# Redesigning an Antibody Fv Against a MuDR Transposase N-terminal Domain

The target is the Transposase MuDR N-terminal domain-containing protein, shown here as the stretch that was modelled: MSSKLIFDFYYGEGNVRCGQNGVDLSEFKCMARGIARAAERSFEAVCNWLIRGFRIDPQTHGLTINAMVSREPIGYFWELMPIDCTDIWRRYVEMACERCWPLAILVHVYEKGNT

The starting design is an antibody Fv, with residues numbered sequentially along each chain, VH and VL: VH: QVQLQHSGGGLEQPGGSLRISCAASGFTFSSYLASWVRQAPGKGLQWVSTISTTDGTSHYADSVRGRFTVSRDTSKNMVYLQMNSLRVEDTALYYCVKIYNQELFWGQGTLVTVSS VL: DIQMTQSPATLSVSPGETVTLSCRASQSVRNMVAWYRHKAGQAPMILVSGATDLHSGAPARFSGSGYGTEFTLTITSLQSEDFAVYYCLQFLNGIWTFGQGTKVEVK

The predicted pose of the binder on its target:
Amino acid sequence: MSSKLIFDFYYGEGNVRCGQNGVDLSEFKCMARGIARAAERSFEAVCNWLIRGFRIDPQTHGLTINAMVSREPIGYFWELMPIDCTDIWRRYVEMACERCWPLAILVHVYEKGNT
Amino acid sequence: QVQLQHSGGGLEQPGGSLRISCAASGFTFSSYLASWVRQAPGKGLQWVSTISTTDGTSHYADSVRGRFTVSRDTSKNMVYLQMNSLRVEDTALYYCVKIYNQELFWGQGTLVTVSS
Amino acid sequence: DIQMTQSPATLSVSPGETVTLSCRASQSVRNMVAWYRHKAGQAPMILVSGATDLHSGAPARFSGSGYGTEFTLTITSLQSEDFAVYYCLQFLNGIWTFGQGTKVEVK
């Protein structure tokens, strides 16, 4: 069994659209990246991994992530759920695997204030 | 090793009923999706139904909706397909497929024959 | 509904050649793709699952690649039993859809 999960990370300029099936991220750039043992990682580890991958200077920029989720086990409508802690990250990964969901994450990079 | 065992196939008349089942051993996930997929003689694979073992939510192909019922027994790690109002077109080799993320675990199939 | 489109519809080749079959999804299905071979009068043989993972019992000459919307199956050194119809399928959300098939036939 594989322990590596491939996620679609959406980023860059774009608008979140809402259609018949809920959230649509098609305006964003997309990068597919594998995370080994994703369900075992802390939220901080995932964020640090993204900071390196997006070449973010953590002194000047931060990030937030939102995962594409559905209220129904076999998904019909998609919505964005903020992921801001390890418990939420791990529950998301487990739930997405059990339900064979898209592993789609919107990454928002923002400029911090002056230092 | 994951092992999927099918049972309950056989011969039935049109309008009759059969129940087929699928058991797993070596399967480490407690929650997953299970699908029934069939192959009619001379044809490729056709999706029949899917159930979430988490909460029992299920979906059916149009050709079987209203006649077939997929269910599970979580205490025995079993998945069932109840086939009612059988038609000759339901004749096929029926596979249980357990699904977790990108991984598919196939059984050997069980033959269901519907003929006058 | 996610549609799977295979190309080409038919491929005429000689034994021993290397062939590549294509499959396109109408929207991203990540790596939730499998390939199978179907010969008339025989049960289907699952070749690849998870887009790239060779299925247990499938010949080593088969390999899969792709992610998202574009997928390929490669057959190296094509054998006589490989003249058959090949299908891709996706199973994202547990709802399966199938490509129309690619027939691989002897030249």
């Amino acid at each position: 069994m594989s322990s590596k999960l491939i996620f679609d990370f959406y980023y860059g300029e774009g608008n979140v659209r809402c259609g018949q099936n809920g959230v649509d991220l098609s305006e964003f750039k997309c990068m597919a990246r594998g995370i080994a043992r994703a369900a075992e990682r802390s939220f901080e580890a995932v964020c640090n991994w993204l900071i390196r991958g997006f070449r973010i200077d953590p002194q000047t920029h931060g990030l937030t992530i939102n995962a594409m989720v559905s209220r129904e086990p076999i998904g019909y409508f998609w919505e964005l759920m903020p992921i801001d802690c390890t418990d939420i990250w791990r529950r998301y990964v487990e739930m997405a695997c059990e339900r064979c969901w898209p592993l789609a994450i919107l990454v928002h990079v923002y400029e911090k204030g002056n230092t | 090793q994951v092992q999927l065992q099918h049972s309950g196939g056989g011969l039935e008349q049109p309008g009759g009923s059969l129940r087929i089942s699928c058991a797993a051993s070596g399967f480490t996930f407690s929650s997953y999706l299970a699908s029934w997929v069939r192959q009619a003689p001379g044809k490729g694979l056709q999706w029949v139904s899917t159930i979430s073992t988490t909460d029992g939510t299920s979906h059916y192909a149009d050709s079987v909706r209203g006649r077939f019922t997929v269910s599970r027994d979580t205490s025995k790690n079993m998945v069932y397909l109840q086939m009612n109002s059988l038609r000759v077109e339901d004749t096929a080799l029926y596979y249980c497929v357990k699904i977790y993320n990108q991984e598919l675990f196939w059984g050997q199939g069980t033959l269901v024959t519907v003929s006058s | 509904d996610i549609q799977m489109t295979q190309s080409p519809a038919t491929l005429s080749v000689s034994p021993g050649e290397t062939v590549t079959l294509s499959c396109r999804a109408s929207q991203s299905v990540r790596n939730m793709v499998a390939w199978y071979r179907h010969k008339a009068g025989q049960a289907p043989m699952i070749l690849v699952s998870g887009a790239t993972d060779l299925h247990s019992g499938a010949p080593a000459r088969f390999s899969g690649s792709g992610y998202g919307t574009e997928f390929t199956l490669t057959i190296t050194s094509l054998q006589s039993e490989d003249f058959a119809v090949y299908y891709c399928l996706q199973f994202l959300n547990g709802i399966w859809t199938f490509g129309q098939g690619t027939k691989v036939e002897v030249k």

Every structure and every binding outcome below was computed; none was measured in an assay.

1. The first candidate carried the mutation M32F in VL. M32 sits in CDR-L1, where its flexible, greasy side chain lay against the target's C100. The M32F variant should, by the model's estimate, bind the target less tightly than the running best, which at this point was the starting design. The model could not place F32 reliably, so there were no new contacts to read. A stiff aromatic ring may simply suit this spot less well than a pliable methionine. The starting design remained the running best.

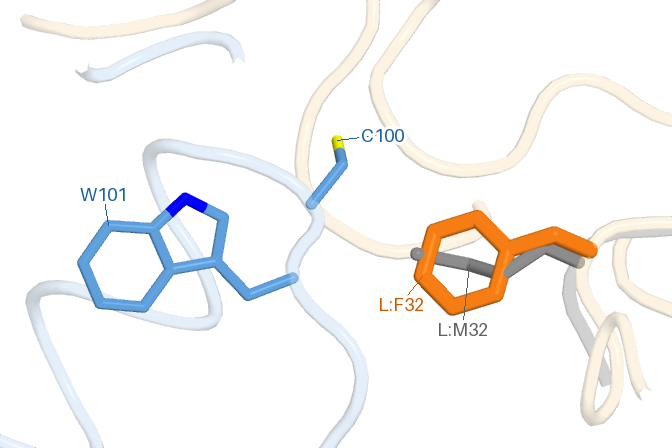
Close-up of VL M32F, with the old side chain in gray, the new one in orange and the target's C100 and W101 in blue. These views use one predicted model apiece and draw its polar contacts as dashes; a bond that most other predictions lack is treated as absent in the text.

2. Next came E103K in VH, a swap of negative for positive charge in CDR-H3. In the running best, E103 sat at the edge of the interface, only grazing the target's M1. Bearing the E103K substitution, the binder was predicted to bind the target far less strongly. No trustworthy position emerged for K103, and so slight a starting contact does not explain so large a drop. The reversed charge is the likeliest suspect. The mutation was not kept.

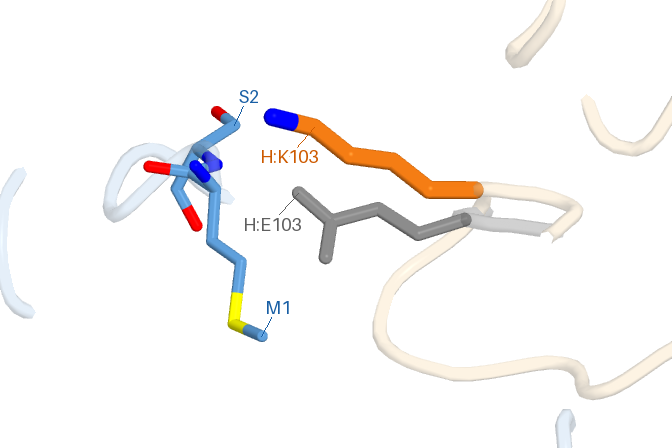
Close-up of VH E103K, laid onto the earlier design's pose, near the target's M1 and S2.

3. This candidate paired S31P in VH with G94N in VL. S31, in CDR-H1, rested against the target's E98, while G94, in CDR-L3, made only slight contact with C100. Predicted binding verdict, S31P and G94N in the binder: worsened. Neither new residue could be placed with confidence. Proline is rigid and lacks serine's hydroxyl, and asparagine adds bulk where glycine had none, so either could have done harm. The pair was not separated, and neither mutation went forward.

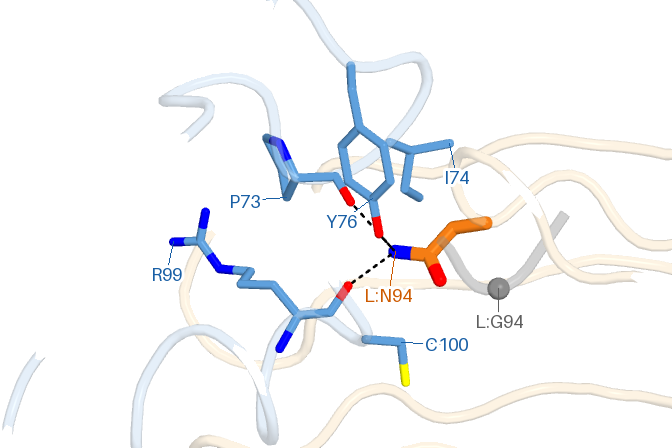
Close-up of VL G94N, with the target's P73, I74, Y76, R99 and C100.

4. N101G in VH stripped a side chain from the middle of CDR-H3. N101 had packed against the target's C97 and also paired with it backbone to backbone. What N101G does, basically, is boost predicted binding. G101 kept the backbone hydrogen bond to C97 and gave up only the side-chain packing. Next door, VH Q102 now packed on the target's L5 and I6 and hydrogen-bonded to the backbone of I6, though VL R30 lost a bond to the backbone of W101. A smaller residue at 101 probably leaves more room for its neighbor. N101G was carried forward into the new running best.

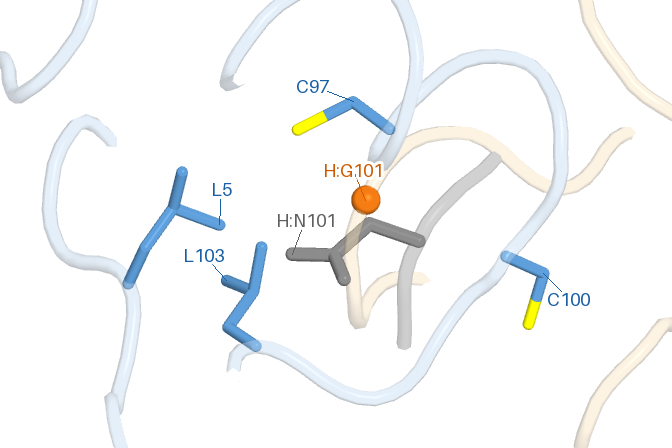
Close-up of VH N101G, with the target's L5, C97, C100 and L103.

5. F29D in VH replaced a large hydrophobic residue in CDR-H1 with a small charged one. F29 had no steady contact with the target. Predicted binding with F29D holds, at about the level of the running best. D29 found no steady partner either, which fits the flat result: a side chain that does not touch the target has little direct say. The running best was left as it was, with F29 in place.

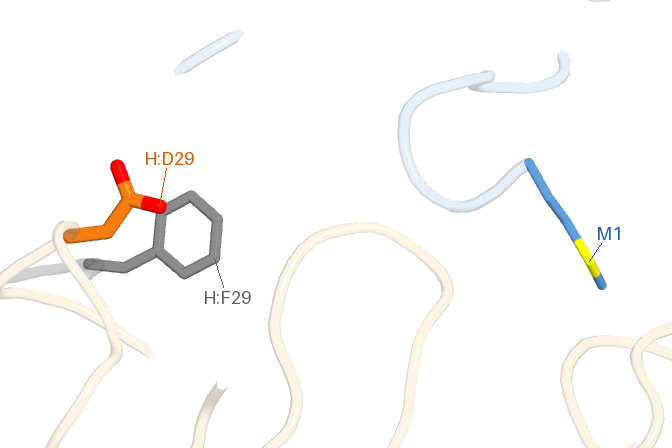
Close-up of VH F29D, with the target's M1.

6. Y100Q in VH changed the CDR-H3 tyrosine that packed on the target's C97 and E98. The Y100Q variant should, on the computed evidence, bind the target far less tightly than the running best. Q100 had no dependable placement. Glutamine is polar and has no ring, so it probably cannot replace the broad packing surface that tyrosine offered to this helix. Y100 stayed.

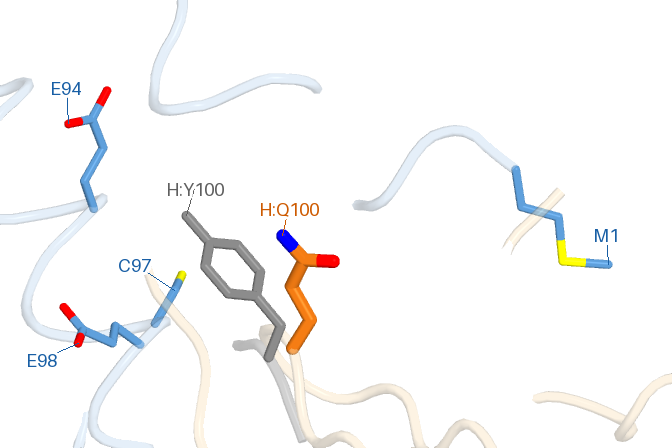
Close-up of VH Y100Q, with the target's M1, E94, C97 and E98.

7. G101F in VH returned to the glycine introduced by N101G, this time installing a large aromatic side chain. G101 touched the target only through its backbone hydrogen bond with C97. Bearing the G101F substitution, the binder was predicted to bind the target far less strongly. The model reached no settled position for F101. Bulk is the probable problem, since the ring needs space that glycine did not. The running best kept G101.

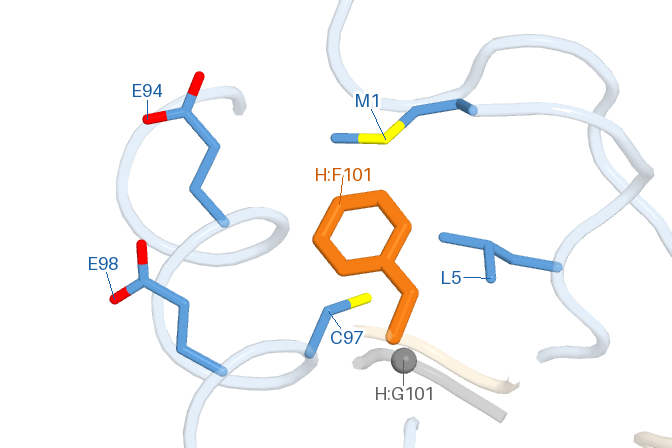
Close-up of VH G101F, with the target's M1, L5, E94, C97 and E98.

8. Here two CDR-H3 residues in VH became tyrosine together: G101Y and E103Y. G101 still held its backbone bond to the target's C97, and in the running best E103 packed on S2 and hydrogen-bonded to that residue's backbone. Predicted binding verdict, G101Y and E103Y in the binder: sharply worsened. Neither tyrosine could be positioned with any certainty. The change added bulk at 101 and removed a negative charge at 103, and this candidate cannot say which mattered more. Both mutations were dropped.

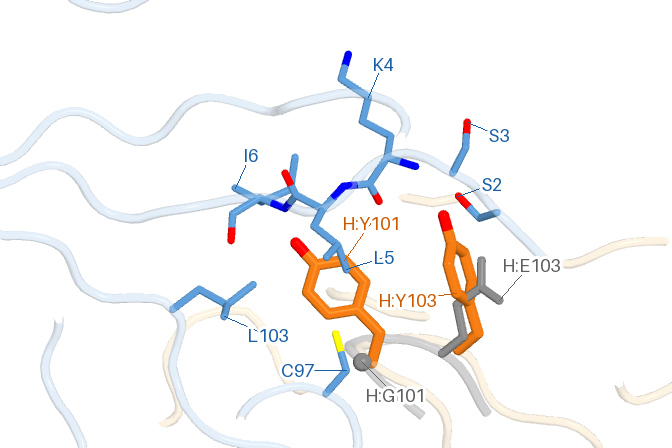
Close-up of VH G101Y and E103Y, laid onto the earlier design's pose, with the target's S2, S3, K4, L5, I6, C97 and L103.

9. This candidate joined F29Y in VH to R30Y in VL. F29 again had no steady contact. R30, in CDR-L1, was busy: it formed a salt bridge with the target's D8, packed on D8 and P102, and hydrogen-bonded to the backbone of L103. What F29Y and R30Y do together, basically, is boost predicted binding. VH Y29 gained a hydrogen bond to S3, while VL Y30 packed on M68 and P102 and hydrogen-bonded to W78. An aromatic ring may suit this largely hydrophobic patch well enough to offset the lost salt bridge, but the two mutations were never tested apart. Both were carried forward.

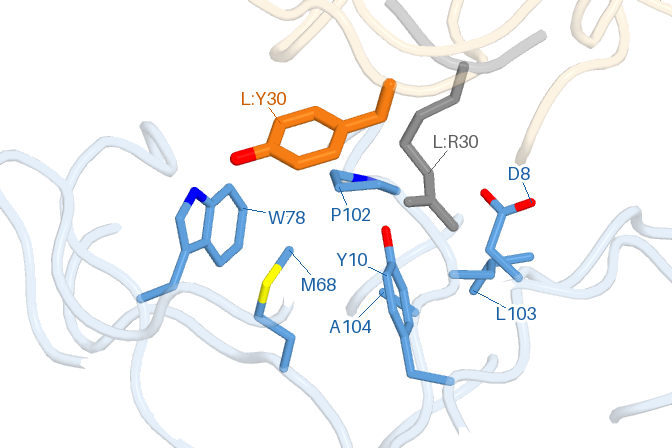
Close-up of VL R30Y, with the target's D8, Y10, M68, W78, P102, L103 and A104.

10. I99V in VH trimmed a CDR-H3 side chain that packed on the target's C100, and N93G in VL removed one in CDR-L3. N93 had packed on I74 and G75, hydrogen-bonded to the backbone of G75, and paired backbone to backbone with C100. Predicted binding with I99V and N93G holds, roughly level with the running best. V99 still packed on C100, as expected of a slightly smaller hydrophobic residue. G93 kept only a backbone pairing, now with G75, while VH T50 and T57 picked up packing on I74 and P73. Those gains may have balanced the losses. Neither mutation was adopted.

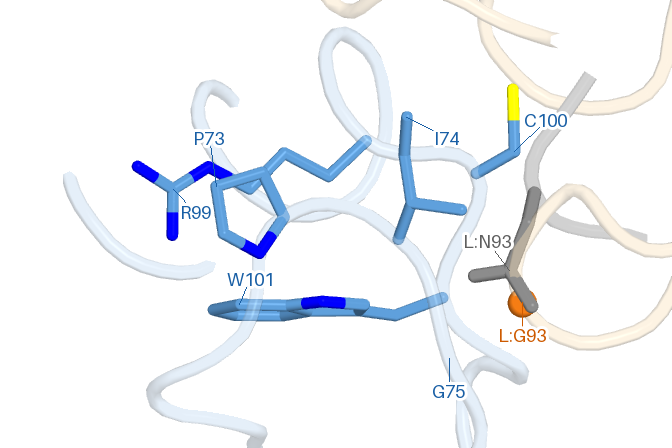
Close-up of VL N93G, with the target's P73, I74, G75, R99, C100 and W101.

11. Q102H in VH was combined with F91Y in VL. Q102 packed on the target's I6 and hydrogen-bonded to its backbone; F91, in CDR-L3, only brushed C100. The Q102H and F91Y variant should, according to the prediction, bind the target less tightly than the running best. H102 made just glancing contact with L5, I6 and L103, and Y91 touched C100 no more than F91 had. The lost hydrogen bond at 102 is the more visible change, though the pair leaves the cause open. The running best was unchanged.

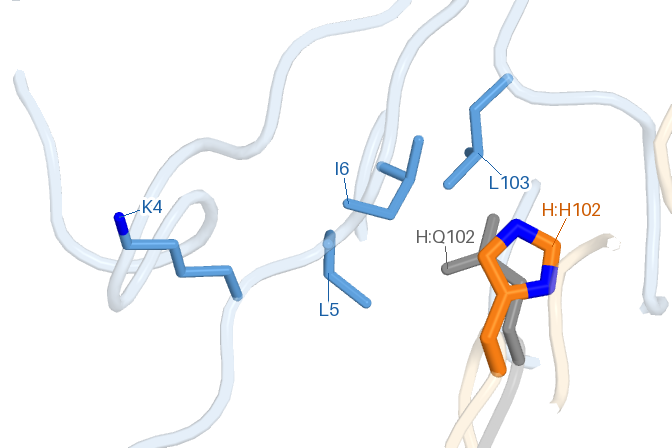
Close-up of VH Q102H, with the target's K4, L5, I6 and L103.

12. N31S in VL shortened a polar CDR-L1 side chain beside Y30. N31 had come close to the target's I6 and D8 without settling on either. Bearing the N31S substitution, the binder was predicted to bind the target more strongly. VL S31 packed on I6 and hydrogen-bonded to D8 through both its backbone and its side chain. Elsewhere, VH Y100 regained packing on E98 and VH Q102 on L5, while VL Y30 traded its bond to W78 for packing on A104. A small hydroxyl side chain probably fits closely here while still satisfying the acidic D8. N31S joined the running best.

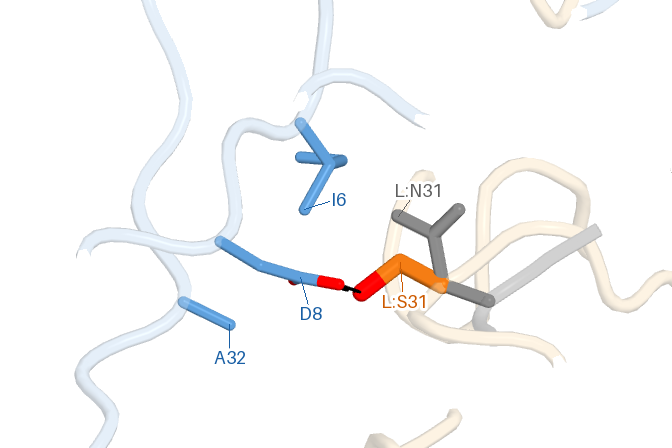
Close-up of VL N31S, with the target's I6, D8 and A32.

13. N93G in VL came back, this time alone and on the newer running best. N93 still packed on the target's I74 and G75, bonded to the backbone of G75, and paired with C100 through its own backbone. Predicted binding verdict, N93G in the binder: worsened. G93 held backbone bonds to G75 and C100 but lost the packing and the side chain's hydrogen bond, a plausible cost. The earlier level result came with I99V and on a different background, so the two outcomes are not directly comparable. N93 was retained.

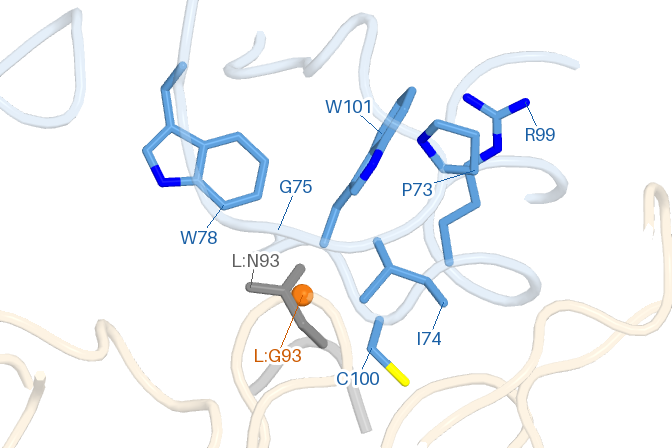
Close-up of VL N93G, with the target's P73, I74, G75, W78, R99, C100 and W101.

14. G101N in VH restored the original asparagine, alongside F91Y in VL. G101 paired with the target's C97 through its backbone, and F91 barely met C100. What G101N and F91Y do together, basically, is sharply reduce predicted binding. N101 kept the C97 bond and added packing on that residue, and VH D55 gained a salt bridge with R99. Yet VH Q102 lost all its contacts with L5 and I6, perhaps crowded out by the larger neighbor. Neither mutation was carried forward.

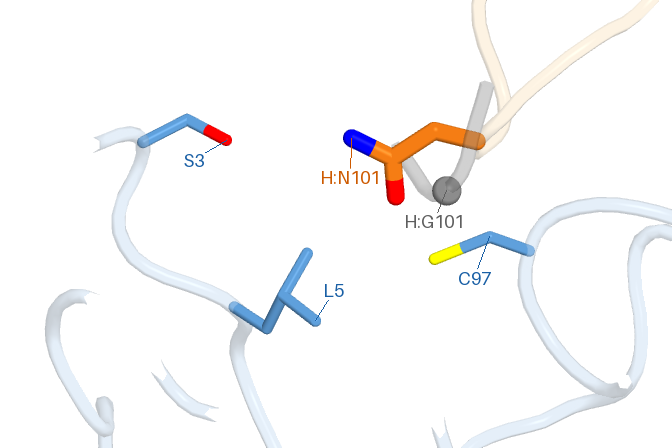
Close-up of VH G101N, with the target's S3, L5 and C97.

15. M32F in VL was tried again on the improved background, where M32 packed on the target's C100, W101 and P102. Predicted binding with M32F worsens, and by a wide margin. F32 was placed this time and touched the same three residues, so its own contacts do not explain the drop. Around it, VH Q102 lost L5, and VL Y30 lost M68 and A104. The stiffer ring may be harder for its neighbors to accommodate. M32 stayed.

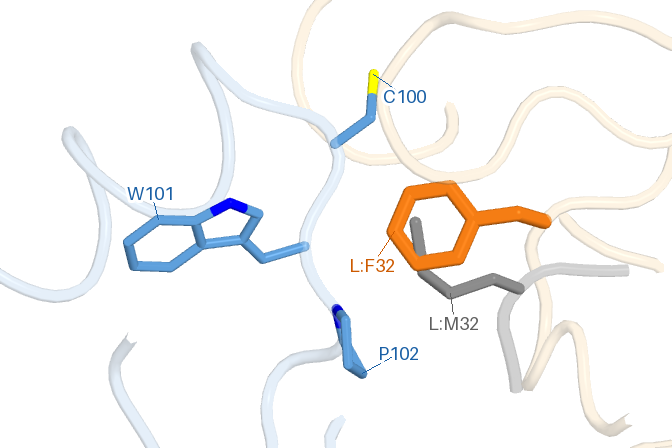
Close-up of VL M32F, with the target's C100, W101 and P102.

16. G101N in VH was then tested by itself, against the same G101 backbone bond to the target's C97. The G101N variant should, in the model's view, bind the target far less tightly than the running best. N101 again bonded to and packed on C97, but the whole pose shifted and VH Q102 once more lost L5 and I6. The added side chain probably costs more at its neighbor than it earns at C97. The glycine was kept.

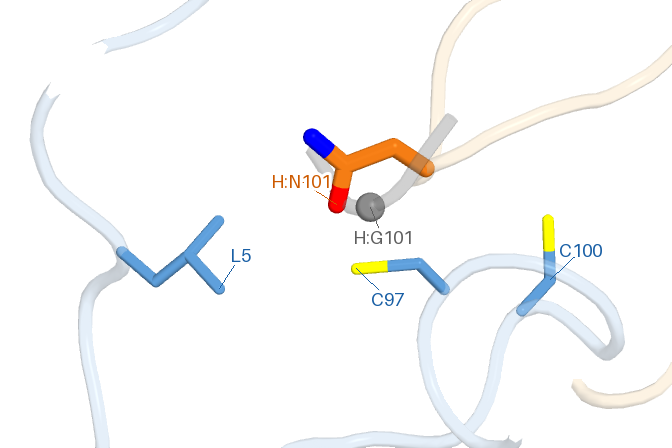
Close-up of VH G101N, with the target's L5, C97 and C100.

The overall best was therefore the candidate that added VL N31S to VH N101G, VH F29Y and VL R30Y, with predicted binding far stronger than the starting design's: VH: QVQLQHSGGGLEQPGGSLRISCAASGFTYSSYLASWVRQAPGKGLQWVSTISTTDGTSHYADSVRGRFTVSRDTSKNMVYLQMNSLRVEDTALYYCVKIYGQELFWGQGTLVTVSS VL: DIQMTQSPATLSVSPGETVTLSCRASQSVYSMVAWYRHKAGQAPMILVSGATDLHSGAPARFSGSGYGTEFTLTITSLQSEDFAVYYCLQFLNGIWTFGQGTKVEVK

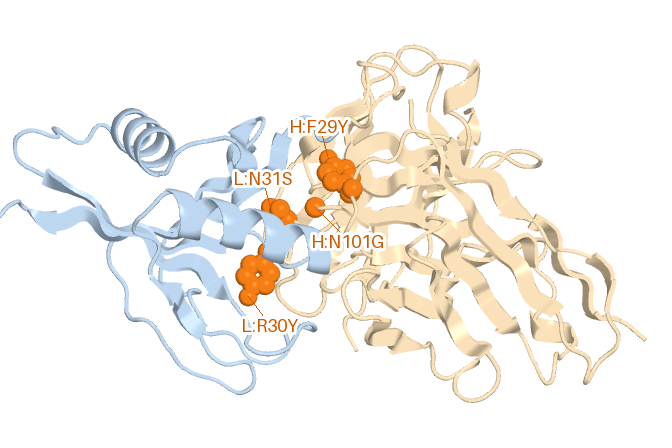
The whole final complex, with the target in pale blue, the binder in pale orange and the side chains that differ from the start as orange spheres.

What does this target want from a binder? In CDR-H3, the predictions favor an aromatic residue at VH 100 to pack on C97 and E98, and glycine at 101, where asparagine, alone or paired, and phenylalanine all fared far worse. The glycine appears to matter partly because it lets Q102 reach L5 and the backbone of I6. Glutamate looks safest at 103: lysine was heavily penalized, and tyrosine failed only in company with G101Y.

In the light chain, the predictions favor a small polar serine at VL 31 to meet D8, flexible methionine rather than phenylalanine at 32, and asparagine at 93, although glycine there was tolerated once alongside I99V. Tyrosine at VL 30 looks promising against M68, P102 and A104, but its benefit was never separated from that of VH F29Y, and Y29 has no clear contact in the final pose. Hydrophobic side chains at VH 33 and 99 and at VL 92 and 95 also line the modelled interface, mostly untested. Above all, the predictions advise against adding bulk at VH 101 or reversing the charge at VH 103.